# Side-chain swaps in a minibinder against a TfoX-like protein

The target is a TfoX-like protein from Roseobacteraceae.

Target sequence: MALGDSDIAFALELFEPLGDLTTRRMFGGMAIYHQGVIFALLRSDATLLLKAEGDFRARLEADGWDRWTHTRKNGTETSMPYYIIPSEVLDDPESASDLARASLDSR

Starting binder: SEFREEMKRKIKIYFKIYDKIERRIKDELGDEYEEDLMGLSATLIDVEDAYKRGASEEELIRVFRDYKNALIEFLEHVKREKGLDLLYLVQ

The two are predicted to dock like this:
């Protein structure tokens, strides 16, 4: 499924309060940056992911966020430092932007 | 430093390599490997991010090597399953 203009617009609108957003097209998806620092990924199926490291990662895991994991063709499972943004956060731009700031600050 | 300049150059080259691989796979095989390519690109972006934030030489060597190994394993799989040999682009 290809990533549509409305999916991209939704993600950028969600994080608009941060300002200074840029993007990088990926195969089937998009990386989202604030002032040149990556903090989010938009997958081809429109799943929006937040980058998390250190204590922020532990916070998200304690809050029950699912970590992005995929199985490579050789059977190896790879876990990425990106977490699926829950629907209740997607419905609350202020919360989404606060968490994006926390992601940026955890760097 | 000479290490950081070399690492910066390697990262730029590997983005160009990734872009070429992505295009070849999409053109010849369609979207079958979309998730694999998404994971590889995210990993390469994370290597660049570590470089920009000033990660240690030890960390940069490790994360770059992990990316290169993942890329090679993926390309070996594509060659085995589809007959498309892109390994020469990495060497």
């Amino acid at each position: 499924m290809a990533l549509g203009d409305s999916d991209i617009a939704f993600a950028l609108e969600l994080f608009e309060p941060l300002g200074d957003l840029t993007t990088r097209r990926m195969f089937g998806g998009m990386a989202i940056y604030h002032q040149g620092v990556i903090f989010a990924l938009l997958r081809s199926d429109a799943t929006l992911l937040l980058k998390a490291e250190g204590d922020f990662r532990a916070r998200l895991e304690a809050d029950g966020w699912d970590r992005w994991t995929h199985t490579r063709k050789n059977g190896t499972e790879t876990s990425m430092p990106y977490y699926i943004i829950p629907s209740e956060v997607l419905d609350d731009p202020e919360s989404a932007s606060d968490l994006a700031r926390a992601s940026l600050d955890s760097r | 430093s000479e290490f950081r300049e070399e690492m910066k150059r390697k990262i730029k080259i590997y983005f160009k390599i990734y872009d070429k691989i992505e295009r070849r796979i999409k053109d010849e095989l369609g979207d079958e490997y979309e998730e694999d390519l998404m994971g590889l690109s995210a990993t390469l972006i994370d290597v660049e991010d570590a470089y920009k934030r000033g990660a240690s030489e030890e960390e940069l060597i490790r994360v770059f090597r992990d990316y290169k190994n993942a890329l090679i394993e993926f390309l070996e799989h594509v060659k085995r399953e589809k007959g498309l040999d892109l390994l020469y682009l990495v060497q």

All structures and binding changes here are computed predictions, not laboratory measurements.

## Step 1: E35R + E73L

Problem: Binder Glu35 forms a salt bridge with target Arg43, while binder Glu73 pairs with target Arg72 and hydrogen-bonds to Asn74. Would E35R + E73L make the binder better?

Solution: Probably not; predicted binding looks unchanged, so the starting design stays. Arg35 faces the like-charged target Arg43, and Leu73 grazes target Asn74. The contacts don't explain why this is tolerated.

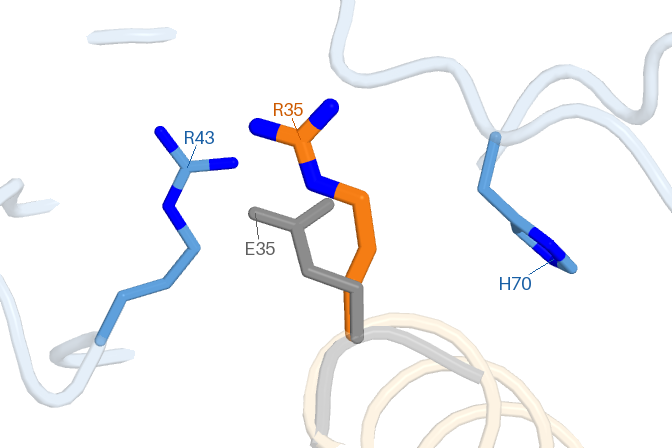
E35R near target Arg43 and His70, with the old side chain gray, the new one orange and target residues blue. In every panel, a dashed line is a polar contact in that particular model; the text goes by what most predictions agree on, which may be fewer bonds.

## Step 2: I45H

Problem: Binder Ile45 rests against target Met26. Is I45H a swap I'd regret ordering?

Solution: Probably; predicted binding gets far worse, and the swap is dropped. No reliable bound arrangement emerges. Polar histidine may suit this greasy spot poorly.

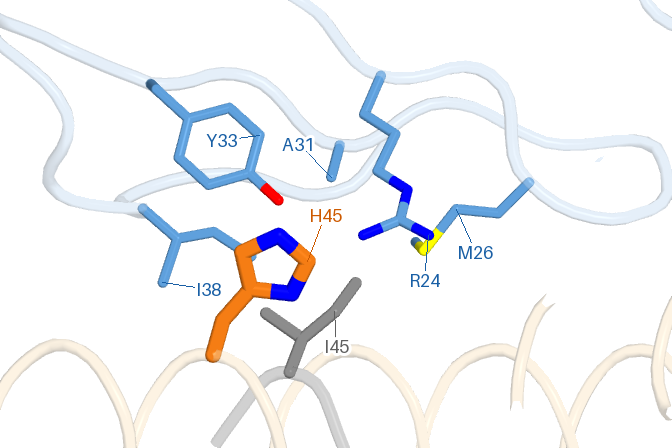
I45H amid target Arg24, Met26, Ala31, Tyr33 and Ile38.

## Step 3: M38F

Problem: Binder Met38 touches target Met26, Gly29, Arg43 and Trp68. Does M38F gain or lose affinity?

Solution: It gains a great deal of predicted affinity and becomes the running best. Phe38 keeps those neighbors and adds target Gly28 and Leu41. Its broad, rigid ring probably fills the hollow beside the glycines better.

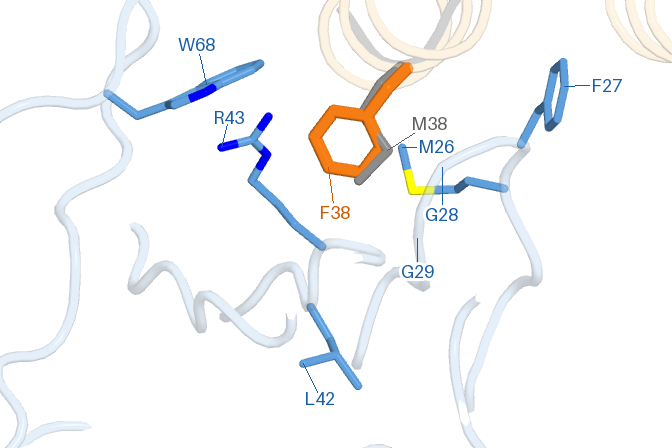
M38F among target Met26, Gly28, Gly29, Arg43 and Trp68.

## Step 4: E35L

Problem: Binder Glu35 pairs with target Arg43 and touches His70. Evaluate E35L: better binder, worse binder, or equivalent?

Solution: A far worse binder, as modelled, so Glu35 stays. Leucine touches target His70 but cannot form the salt bridge. That loss may matter more in this design than in step 1, which lacks Phe38 and includes a second swap.

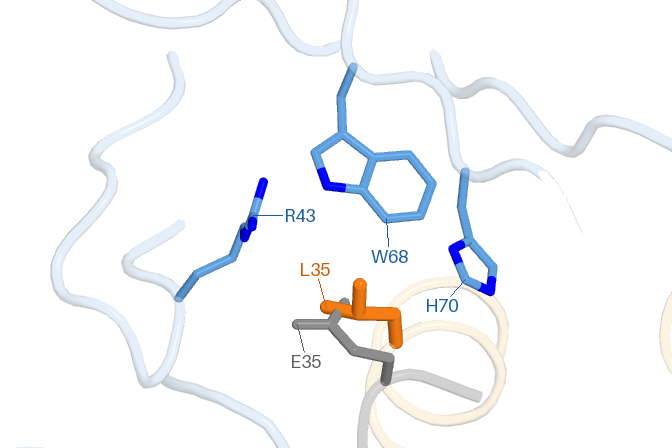
E35L beside target Arg43, Trp68 and His70.

## Step 5: A70N

Problem: Ala70, on the binder's third helix, just brushes target Arg72. Does A70N strengthen binding?

Solution: No, computed binding stays about the same, and Ala70 remains. Asn70 meets target Phe27, while binder Glu48 loses its salt bridge to target Arg24. Gains and losses may cancel.

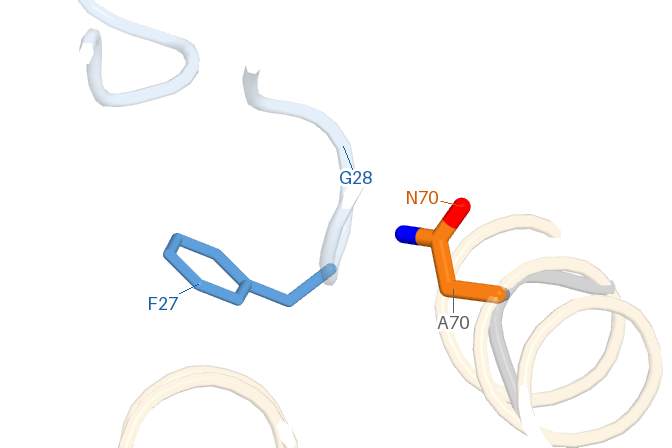
A70N near target Phe27 and Gly28, with the old binder laid onto the new pose.

## Step 6: E34M

Problem: Binder Glu34 lies against target Phe27 and Gly28. Would E34M make the binder better?

Solution: Probably, yes; predicted binding improves, and Met34 joins Phe38 in the running best. It touches the same residues, and binder Glu73 picks up a salt bridge to target Arg72. A nonpolar chain likely suits the aromatic surface better than a carboxylate, which is costly to strip of water.

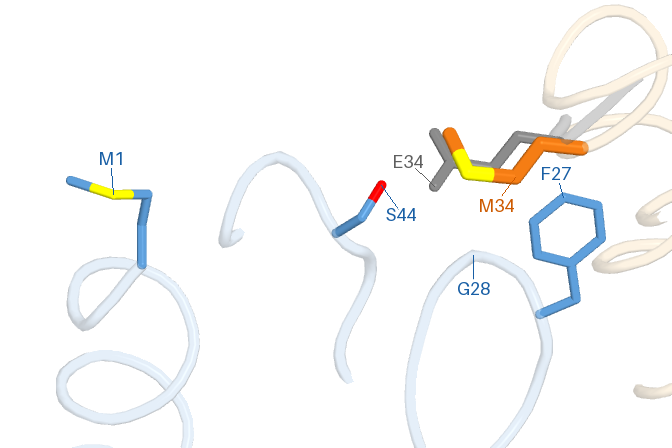
E34M beside target Met1, Phe27, Gly28 and Ser44.

## Step 7: K26G + Y33R

Problem: Binder Lys26 leans on target Phe27, and binder Tyr33 on target Lys73. Would I regret ordering K26G + Y33R?

Solution: Probably; expected binding falls sharply, and neither swap is kept. The binder can no longer be placed with confidence. Glycine may loosen the first helix, and arginine may repel target Lys73, but their effects cannot be separated.

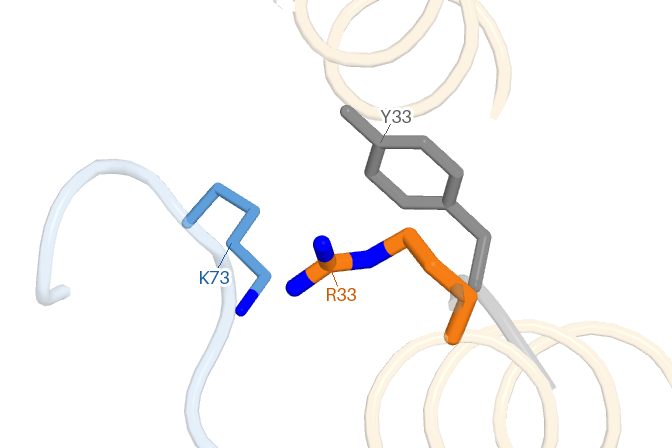
Y33R next to target Lys73.

## Step 8: D46V

Problem: Binder Asp46 forms a salt bridge with target Lys51 and a hydrogen bond with Tyr82. Can you tell whether D46V gains or loses affinity?

Solution: It loses predicted affinity and is set aside. Val46 only skims target Met80 and Pro81. Short, branched valine seems to give up both polar bonds for little packing in return.

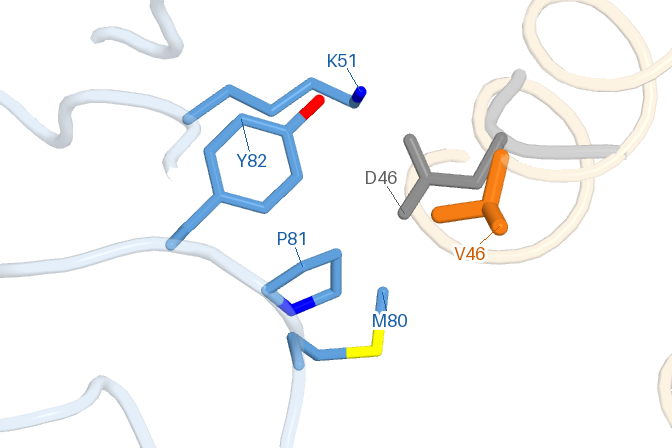
D46V near target Lys51, Met80, Pro81 and Tyr82.

## Step 9: E35I

Problem: Binder Glu35 still pairs with target Arg43. Is the E35I binder better, worse, or equivalent?

Solution: Worse, by prediction, so glutamate stays. Ile35 hardly reaches target His70, and the salt bridge is gone. As with leucine, this suggests that the charge pair matters in designs carrying Phe38.

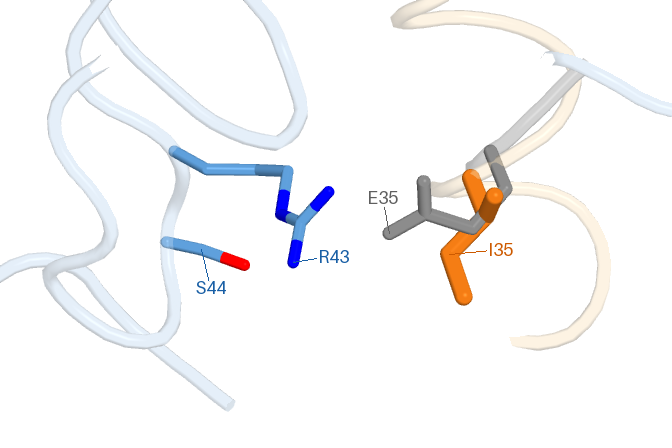
E35I beside target Arg43 and Ser44.

## Step 10: I45F

Problem: Binder Ile45 sits against target Met26 and Ile38. Does I45F strengthen binding?

Solution: No, modelled binding gets weaker, and Ile45 is retained. Phe45 additionally reaches target Arg24, Ala31 and Leu41, but binder Asp46 loses hold of target Tyr82. The ring, perhaps like histidine's, may fit awkwardly and displace its neighbors.

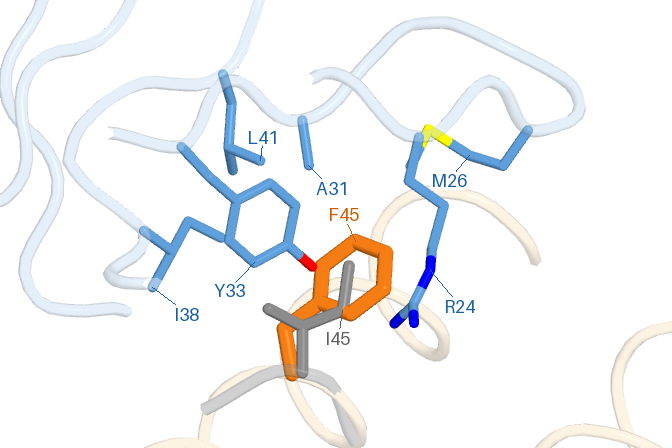
I45F among target Arg24, Met26, Ala31, Ile38 and Leu41.

## Step 11: F15Y + A42K

Problem: Binder Phe15 contacts target Arg24, and binder Ala42 contacts target Trp68. Would F15Y + A42K improve the binder?

Solution: Probably not; the prediction looks far worse, and both swaps are discarded. The binder docks differently, with Tyr15 on target Lys73 and Lys42 on target His70. Lysine may not fit alanine's space, though either swap could be responsible.

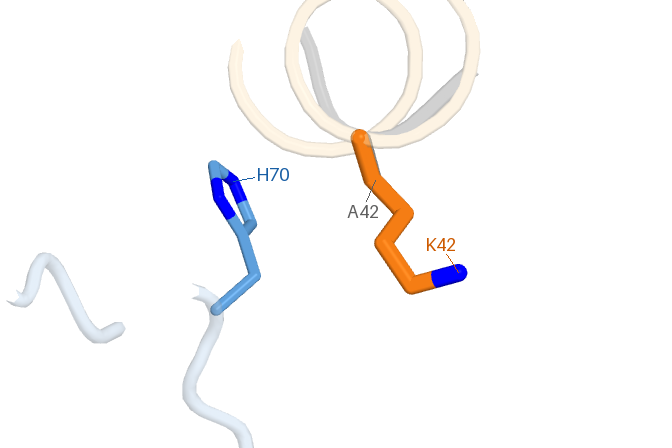
A42K near target His70, with the old binder laid onto the new pose.

## Step 12: G39A + D46L

Problem: Binder Gly39 lightly touches target Trp68 and Met80, while binder Asp46 bonds with target Lys51 and Tyr82. Is G39A + D46L an order I'd regret?

Solution: No, it improves predicted binding, and both swaps enter the running best. Ala39 nestles against target Trp68 and His70, and Leu46 against target Lys51, Pro81 and Tyr82. Binder Asp36 gains a hydrogen bond to target His70 and a salt bridge to Lys73. Alanine may steady the helix, and leucine may pack where valine falls short, but neither can be credited alone.

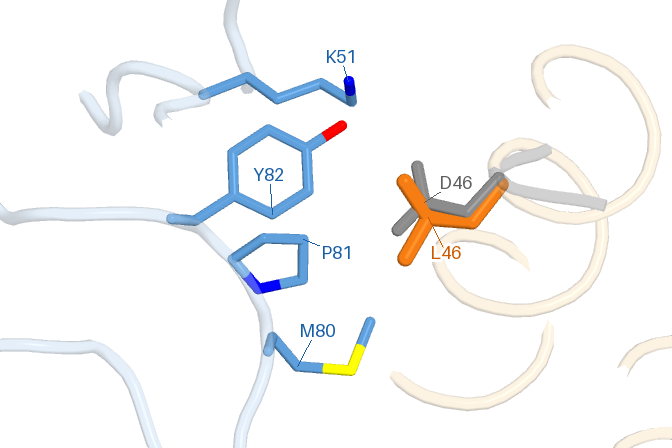
D46L beside target Lys51, Met80, Pro81 and Tyr82.

## Step 13: D31E

Problem: Binder Asp31 touches target Phe27. Does D31E gain or lose affinity?

Solution: Neither; computed affinity is about unchanged, so Asp31 stays. Glu31 keeps that contact and hydrogen-bonds to the backbone of target Met1. A bond to a presumably mobile chain end may be worth little.

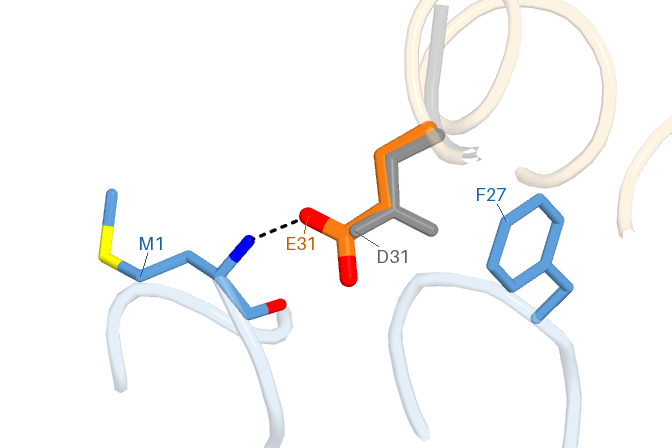
D31E near target Met1 and Phe27.

## Step 14: D31M + M34I

Problem: Binder Asp31 and Met34 flank target Phe27, with Met34 also on target Gly28. Evaluate D31M + M34I: better, worse, or equivalent?

Solution: Equivalent, as predicted, and the running best stands. Met31 touches target Met1 and Phe27, while Ile34 preserves the contacts at its position. The patch may already be adequately covered.

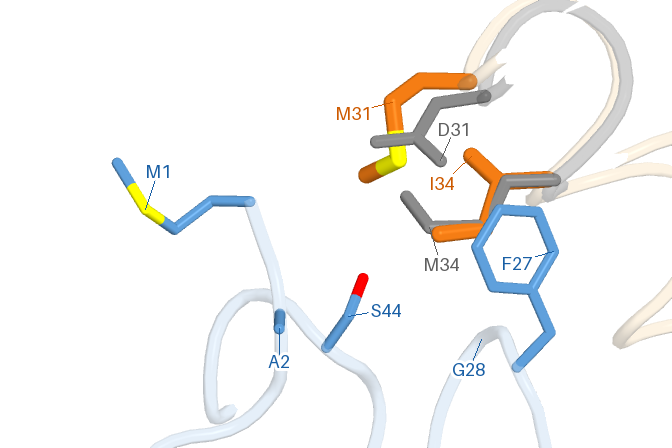
D31M + M34I around target Met1, Phe27 and Gly28.

## Step 15: A39L

Problem: Binder Ala39 meets target Trp68 and His70. Does A39L strengthen binding?

Solution: No, expected binding stays about level, and alanine remains. Leu39 extends to target Thr78 and Met80 as well. There seems to be room here, but little reward for filling it.

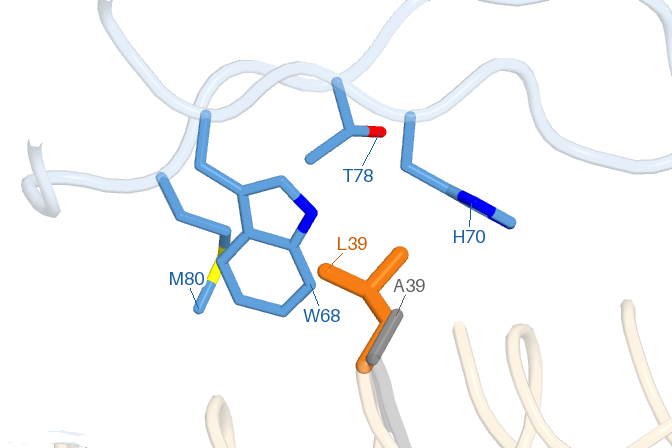
A39L among target Trp68, His70, Thr78 and Met80.

## Step 16: F38V

Problem: Binder Phe38 is surrounded by target Met26, Gly28, Gly29, Leu41, Arg43 and Trp68. Would F38V make the binder better?

Solution: Probably not; predicted binding looks far worse, so Phe38 stays. Val38 reaches only target Trp68, and binder Glu35 loses its salt bridge to target Arg43. Valine likely leaves the hollow largely empty.

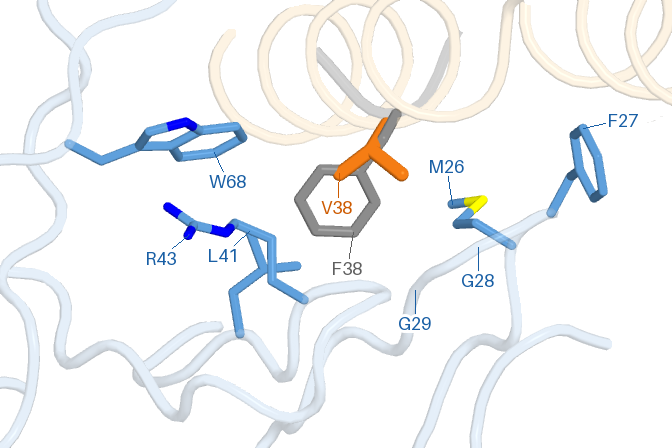
F38V amid target Met26, Gly28, Gly29, Leu41, Arg43 and Trp68.

## What this target wants

The overall best design, from step 12, carries E34M + M38F + G39A + D46L. It is predicted to bind far better than the start, with a confidently modelled interface.

Final binder: SEFREEMKRKIKIYFKIYDKIERRIKDELGDEYMEDLFALSATLILVEDAYKRGASEEELIRVFRDYKNALIEFLEHVKREKGLDLLYLVQ

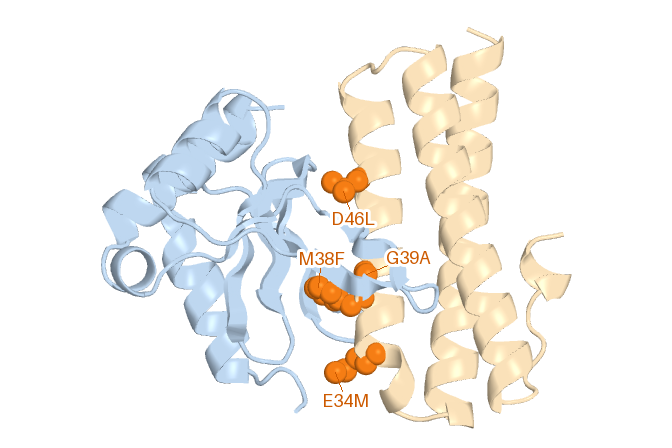
The final complex, with the target pale blue, the binder pale orange and side chains that differ from the start as orange spheres.

The predictions favor an interface carried by the binder's second helix. Its anchor is phenylalanine at 38, between target Met26 and Trp68. Around it, they favor a nonpolar side chain at 34 against target Phe27, isoleucine at 45 against target Met26 and Ile38, and glutamate at 35 facing target Arg43. Alanine at 39 and leucine at 46 are favored as a pair.

They disfavor valine at binder positions 38 or 46, histidine or phenylalanine at 45, and leucine or isoleucine at 35, along with the combinations K26G + Y33R and F15Y + A42K. Extra contacts from longer side chains at 31 or 39 bring no predicted gain, which suggests that fit matters more than reach.